The target is molybdopterin-guanine dinucleotide biosynthesis protein B from Paenibacillus, or possibly one domain of it. The site is a largely nonpolar surface formed by a short strand, the loop leading into it and a neighbouring helix. An 81-residue minibinder meets it with its N-terminal loop and its first and third helices.

Target sequence: MPQPALHPPVIQIVGYKNSGKTTLLCRLVERLKADRLTVGTVKHDAHDFTMDQPGTDTWQHQQAGADLTAISSSRRTAWLMNRPAELQELLAGMHGVDLVLAEGFKTAPYPKLILLRQESDLELLQLANVTAAVQWPSFSAERIPASPGLPVFPIDGIEPLYRLVRTLAGI

Starting binder sequence: GPRRFTPDLTAEQLAAIFGYKRYIAAGDRRRQRAARRGIRQAVRKARAARRKAKRDGSPENRRMELLFQVFIDWLEELLRQ

All structures and binding outcomes here are computed, not measured.

## Trial 1: R3Y

With R3Y, the binder is predicted to hold the target about as firmly as before. Position 3 lies in the binder's N-terminal loop, and neither arginine nor tyrosine makes a lasting contact there. The starting design remains the best design so far.

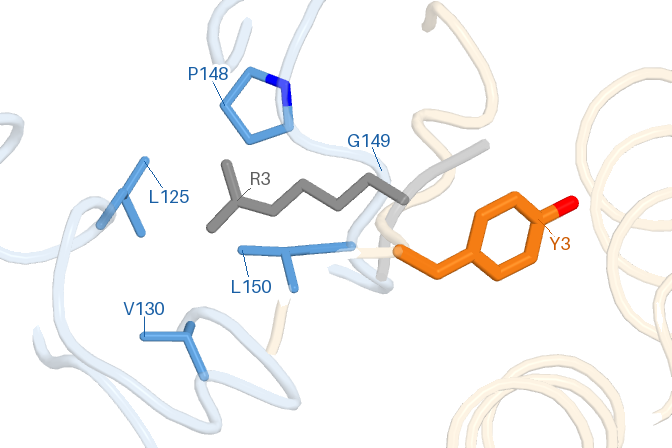
R3Y, with the old side chain in gray, the new one in orange and target residues, including Pro148, Gly149 and Leu150, in blue. In every panel, a dashed line is a polar contact in that particular model; a bond that most other predictions lack is treated as absent in the text.

## Trial 2: E77W

According to the prediction, the E77W variant binds worse than the best design so far. Glu77, on the binder's third helix, forms a salt bridge with target Arg163. Tryptophan cannot supply the negative charge, which may explain the loss, though the variant's placement is uncertain. Glu77 stays.

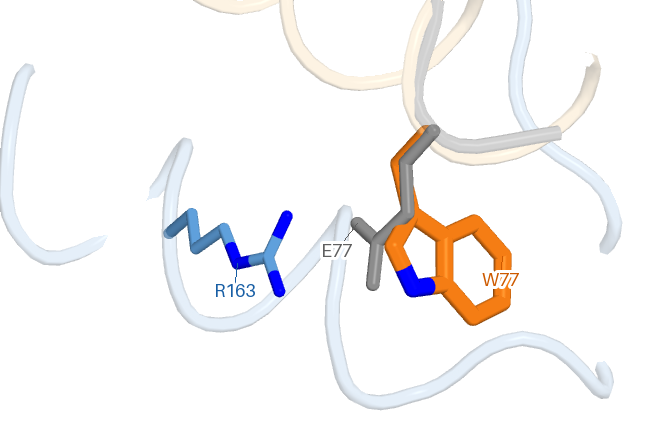
E77W, overlaid on the earlier design's pose, with target Arg163.

## Trial 3: A11E/L14A

Under A11E/L14A, predicted affinity goes down. On the binder's first helix, Ala11 only grazes target Ala141 and Glu142, while Leu14 rests against target Val152. The variant cannot be placed reliably. Lost nonpolar contact and repulsion from Glu142 are both plausible causes, and neither substitution is kept.

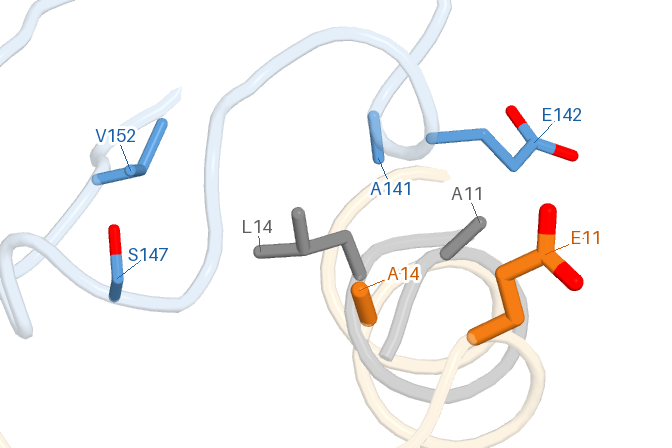
A11E/L14A, with target Ala141, Glu142, Ser147 and Val152.

## Trial 4: L67F

If we introduce L67F, we can expect looser binding. Leu67, on the binder's third helix, nestles among target Thr131, Leu164, Thr167 and Leu168. With phenylalanine, no dependable binding geometry emerges, suggesting that this recess cannot accommodate a larger, rigid ring. Leu67 stays.

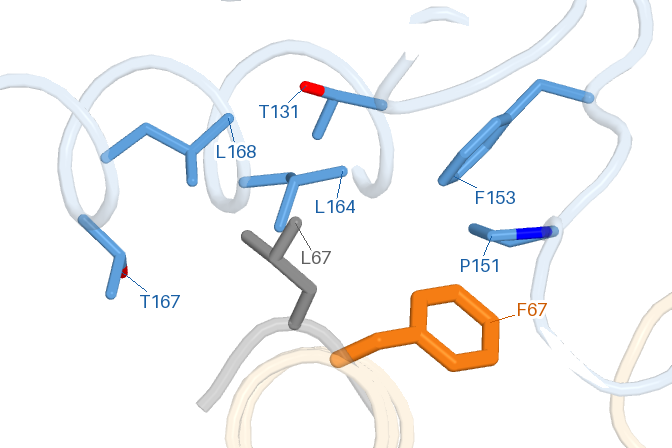
L67F, with target residues including Thr131, Leu164, Thr167 and Leu168.

## Trial 5: R3W/R63L

Between the best design so far and the R3W/R63L variant, the better predicted binder is the existing design, which stands. Binder Arg3 has no stable partner, but Arg63 on the third helix hydrogen-bonds to target Asn129 and leans on Leu168. Leucine's side chain cannot make that bond, although the paired substitutions and an uncertain pose leave the cause open.

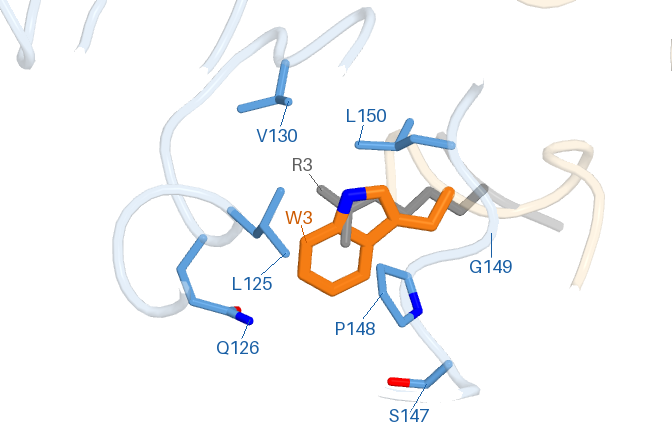
R3W, with target residues including Leu125, Val130 and Pro148.

## Trial 6: P7L/F71Y

After P7L/F71Y, the binder is expected to bind much more tightly. In the binder's loop, Pro7 only brushes target Ser147 and Gly149. Leu7 makes backbone hydrogen bonds with both and lies against target Leu150 and Pro151. Unlike proline, leucine has a backbone NH and the freedom to adopt other conformations, which may help the loops pair.

On the third helix, Tyr71 keeps phenylalanine's contacts with target Pro151 and Phe153, adds contact with Val152 and hydrogen-bonds to its backbone. A hydroxyl-bearing ring suits a nonpolar strand with an available backbone group. Binder Arg63 loses its bond to target Asn129. Neither substitution can be credited alone, and both are carried forward in the new best design so far.

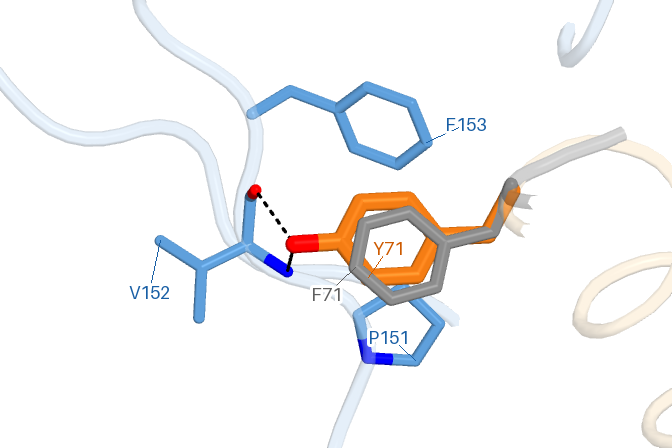
F71Y, with target Pro151, Val152 and Phe153.

## Trial 7: D8S/M64I

With D8S/M64I, the binder is predicted to hold the target less firmly. In the binder's loop, Asp8 skims target Ser147 and Gly149, whereas serine reaches only Ser147. On the third helix, isoleucine loses Met64's light contact with target Thr131 and Pro151. Binder Phe5 now meets Gly149, but Leu7 loses its bond to that residue and its contact with target Leu150. The cost may therefore be indirect, and the pair is dropped.

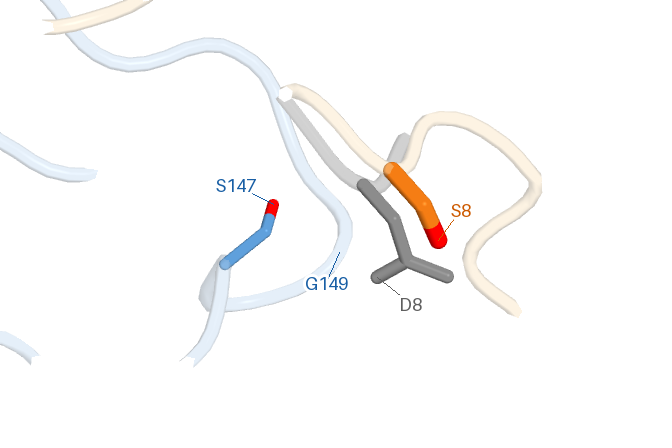
D8S, with target Ser147 and Gly149.

## Trial 8: W74H

According to the prediction, the W74H variant binds far worse than the best design so far. Trp74, on the binder's third helix, spans target Phe153, Pro154 and Pro160. Histidine no longer reaches Pro154, and its smaller, more polar ring probably covers this nonpolar patch poorly. Trp74 stays.

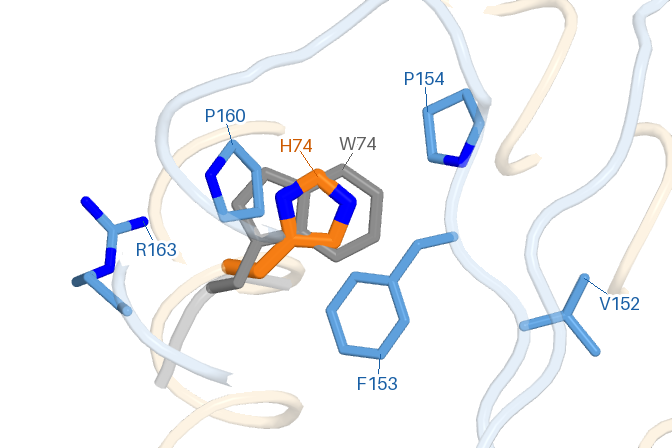
W74H, with target residues including Phe153, Pro154 and Pro160.

## Trial 9: T6D/Y71M

Under T6D/Y71M, computed affinity falls sharply. Thr6 in the binder's loop has only a glancing contact with target Gly149, whereas Tyr71 sits against target Pro151, Val152 and Phe153. Losing the ring and its hydrogen bond seems the likelier cause, but Y71M is not tested alone and the variant's position is unresolved. Neither substitution is kept.

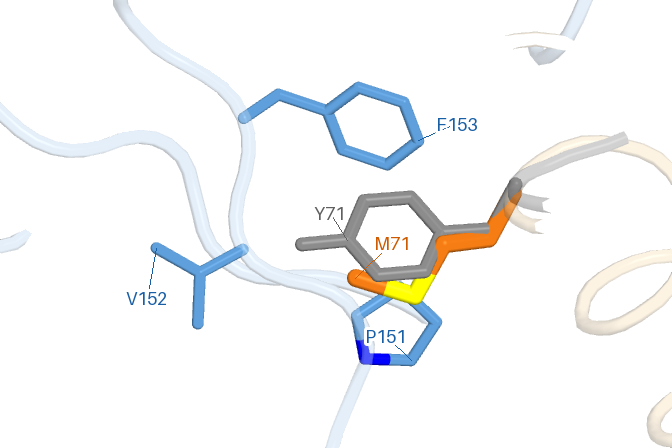
Y71M, overlaid on the earlier design's pose, with target Pro151, Val152 and Phe153.

## Trial 10: R63M/L67F

If we introduce R63M/L67F, we can expect much looser binding. Beforehand, binder Arg63 touches target Leu168, and Leu67 fits against target Thr131, Leu164 and Leu168. Afterwards, the complex has no reliable arrangement. Crowding by phenylalanine would agree with trial 4, though R63M may contribute. The pair is set aside.

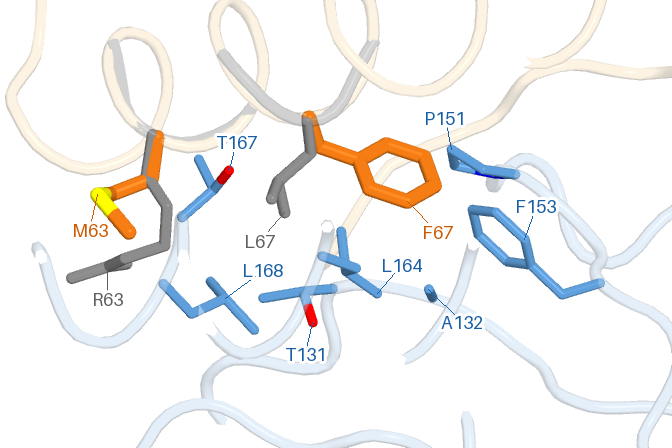
R63M/L67F, overlaid on the earlier design's pose, with target residues including Thr131, Leu164 and Leu168.

## Trial 11: M64F/L67F

Between the best design so far and the M64F/L67F variant, the existing design is by far the better predicted binder and is retained. Binder Met64 lightly touches target Thr131 and Pro151, beside the recess that holds Leu67. Rings on adjacent helical turns may overfill this area, but the variant's contacts cannot be established.

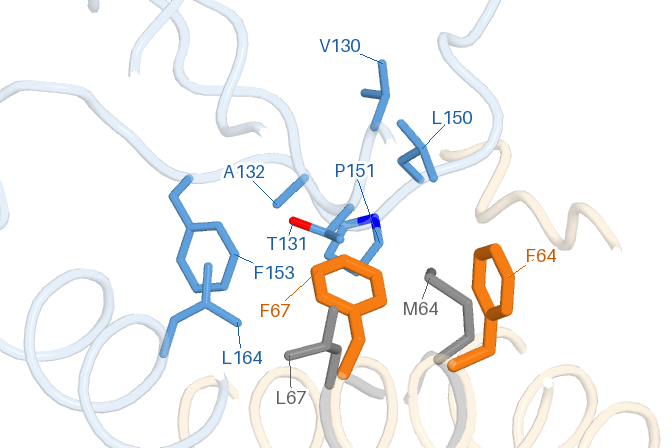
M64F/L67F, overlaid on the earlier design's pose, with target residues including Thr131, Pro151 and Leu164.

## Trial 12: F68A/V70L

After F68A/V70L, the binder is expected to bind far more loosely. On its third helix, alanine gives up Phe68's contact with target Pro151. Val70 fits against target Arg163, Leu164 and Thr167, whereas leucine keeps only Thr167, and the binder shifts. Removing bulk at one position and adding it at another may unseat the helix. Neither substitution is kept.

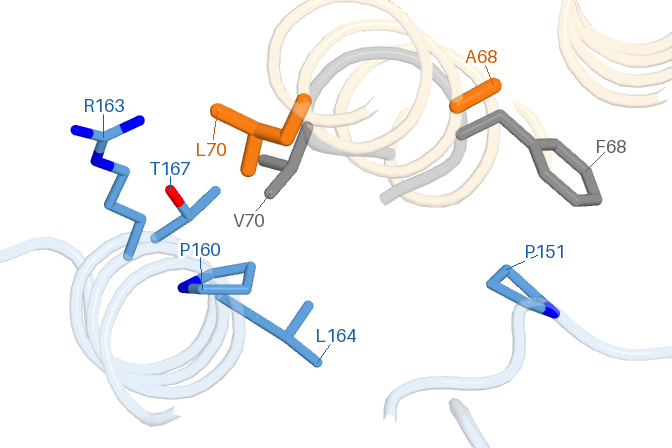
F68A/V70L, with target residues including Pro151, Arg163, Leu164 and Thr167.

## Trial 13: F18L

With F18L, the binder is predicted to hold the target much more firmly. On the binder's first helix, Phe18 contacts target Gln135, Val152, Phe153 and Pro154. Leucine keeps Gln135 and Pro154 and trades the others for Pro137, which binder Arg22 now also meets. The smaller nonpolar side chain may let the helix settle toward Pro137. This variant becomes the best design so far.

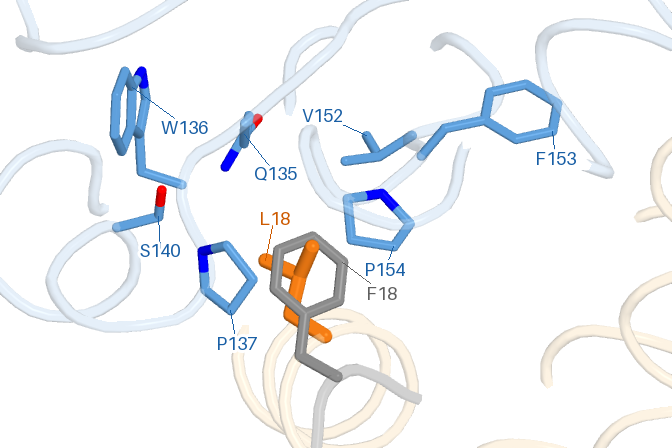
F18L, with target residues including Gln135, Pro137 and Pro154.

## Trial 14: E77F

According to the prediction, the E77F variant binds far worse than the best design so far. The salt bridge to target Arg163 disappears, and phenylalanine finds no lasting partner. Binder Leu67 also exchanges target Pro151 for Leu168. Together with E77W, this suggests that position 77 needs charge more than aromatic surface. Glu77 stays.

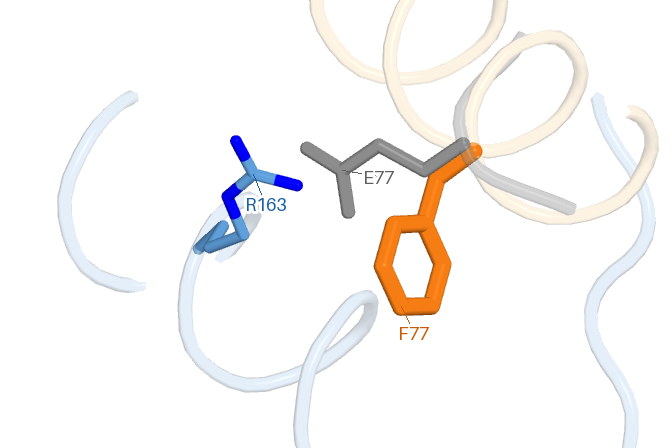
E77F, with target Arg163.

## Trial 15: L9Y/R63L

Under L9Y/R63L, modelled affinity goes down. Tyr9 preserves the binder loop's backbone hydrogen bond to target Ser147, and Leu63 still touches target Leu168. Elsewhere, binder Leu7 gains a bond to Ser147, and Leu67 trades target Pro151 for Thr167 and Leu168. Binder Leu18 and Leu66 lose target Pro137 and Thr167, respectively. These mixed changes do not clearly explain the result, and the pair is dropped.

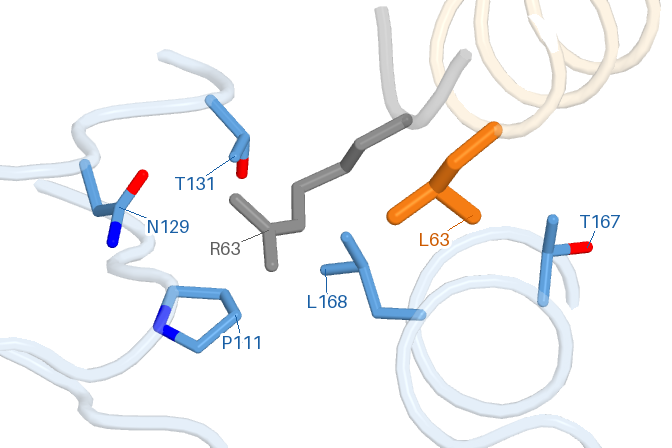
R63L, with target residues including Asn129, Thr131 and Leu168.

## Trial 16: L67F/V70F

If we introduce L67F/V70F, we can expect much looser binding. Binder Leu67 lies against target Thr131, Pro151 and Leu164, and Val70 against target Arg163, Leu164 and Thr167. The variant has no trustworthy placement, plausibly because the rings are too bulky where the helices meet. Neither substitution is kept.

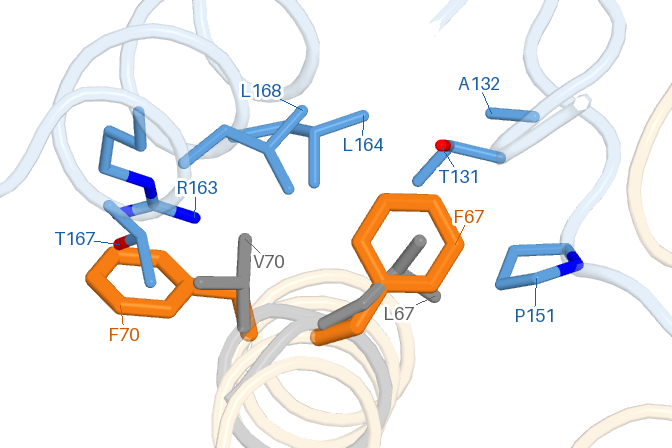
L67F/V70F, with target residues including Thr131, Arg163, Leu164 and Thr167.

## What the target wants

The best design overall carries P7L/F18L/F71Y and is predicted to bind far better than the start, with a confidently modelled interface.

Final binder sequence: GPRRFTLDLTAEQLAAILGYKRYIAAGDRRRQRAARRGIRQAVRKARAARRKAKRDGSPENRRMELLFQVYIDWLEELLRQ

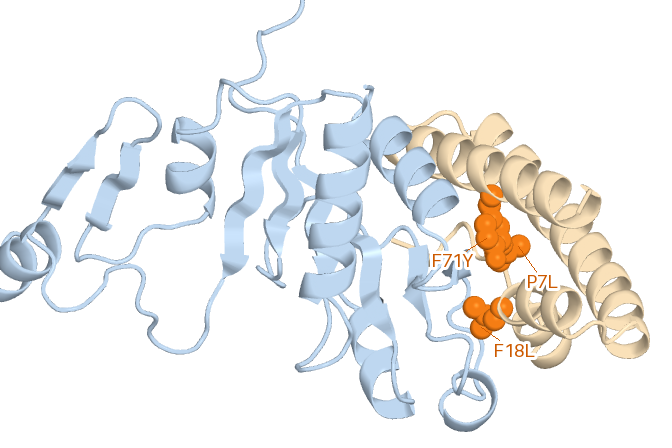
The final complex, with the target in pale blue, the binder in pale orange and the P7L/F18L/F71Y side chains as orange spheres.

The predictions favor aromatic side chains over the target's Pro151 to Pro154 stretch: binder Tyr71, which also bonds to the strand's backbone, the broad ring of Trp74, and probably Phe68. Against the target helix, they favor compact aliphatic side chains at binder Leu67 and probably Val70, with an acidic Glu77 facing target Arg163. On the binder's first helix, leucine is preferred to phenylalanine at position 18, and Leu14 covers target Val152. In its loop, Leu7 and Leu9 make backbone bonds to target Gly149 and Ser147, although the gains from Leu7 and Tyr71 are known only jointly.

The clearest things to avoid are phenylalanine at binder position 67, histidine at 74 and aromatic residues at 77. Replacing Arg63 or Met64 is also disfavored, but that evidence comes only from paired substitutions.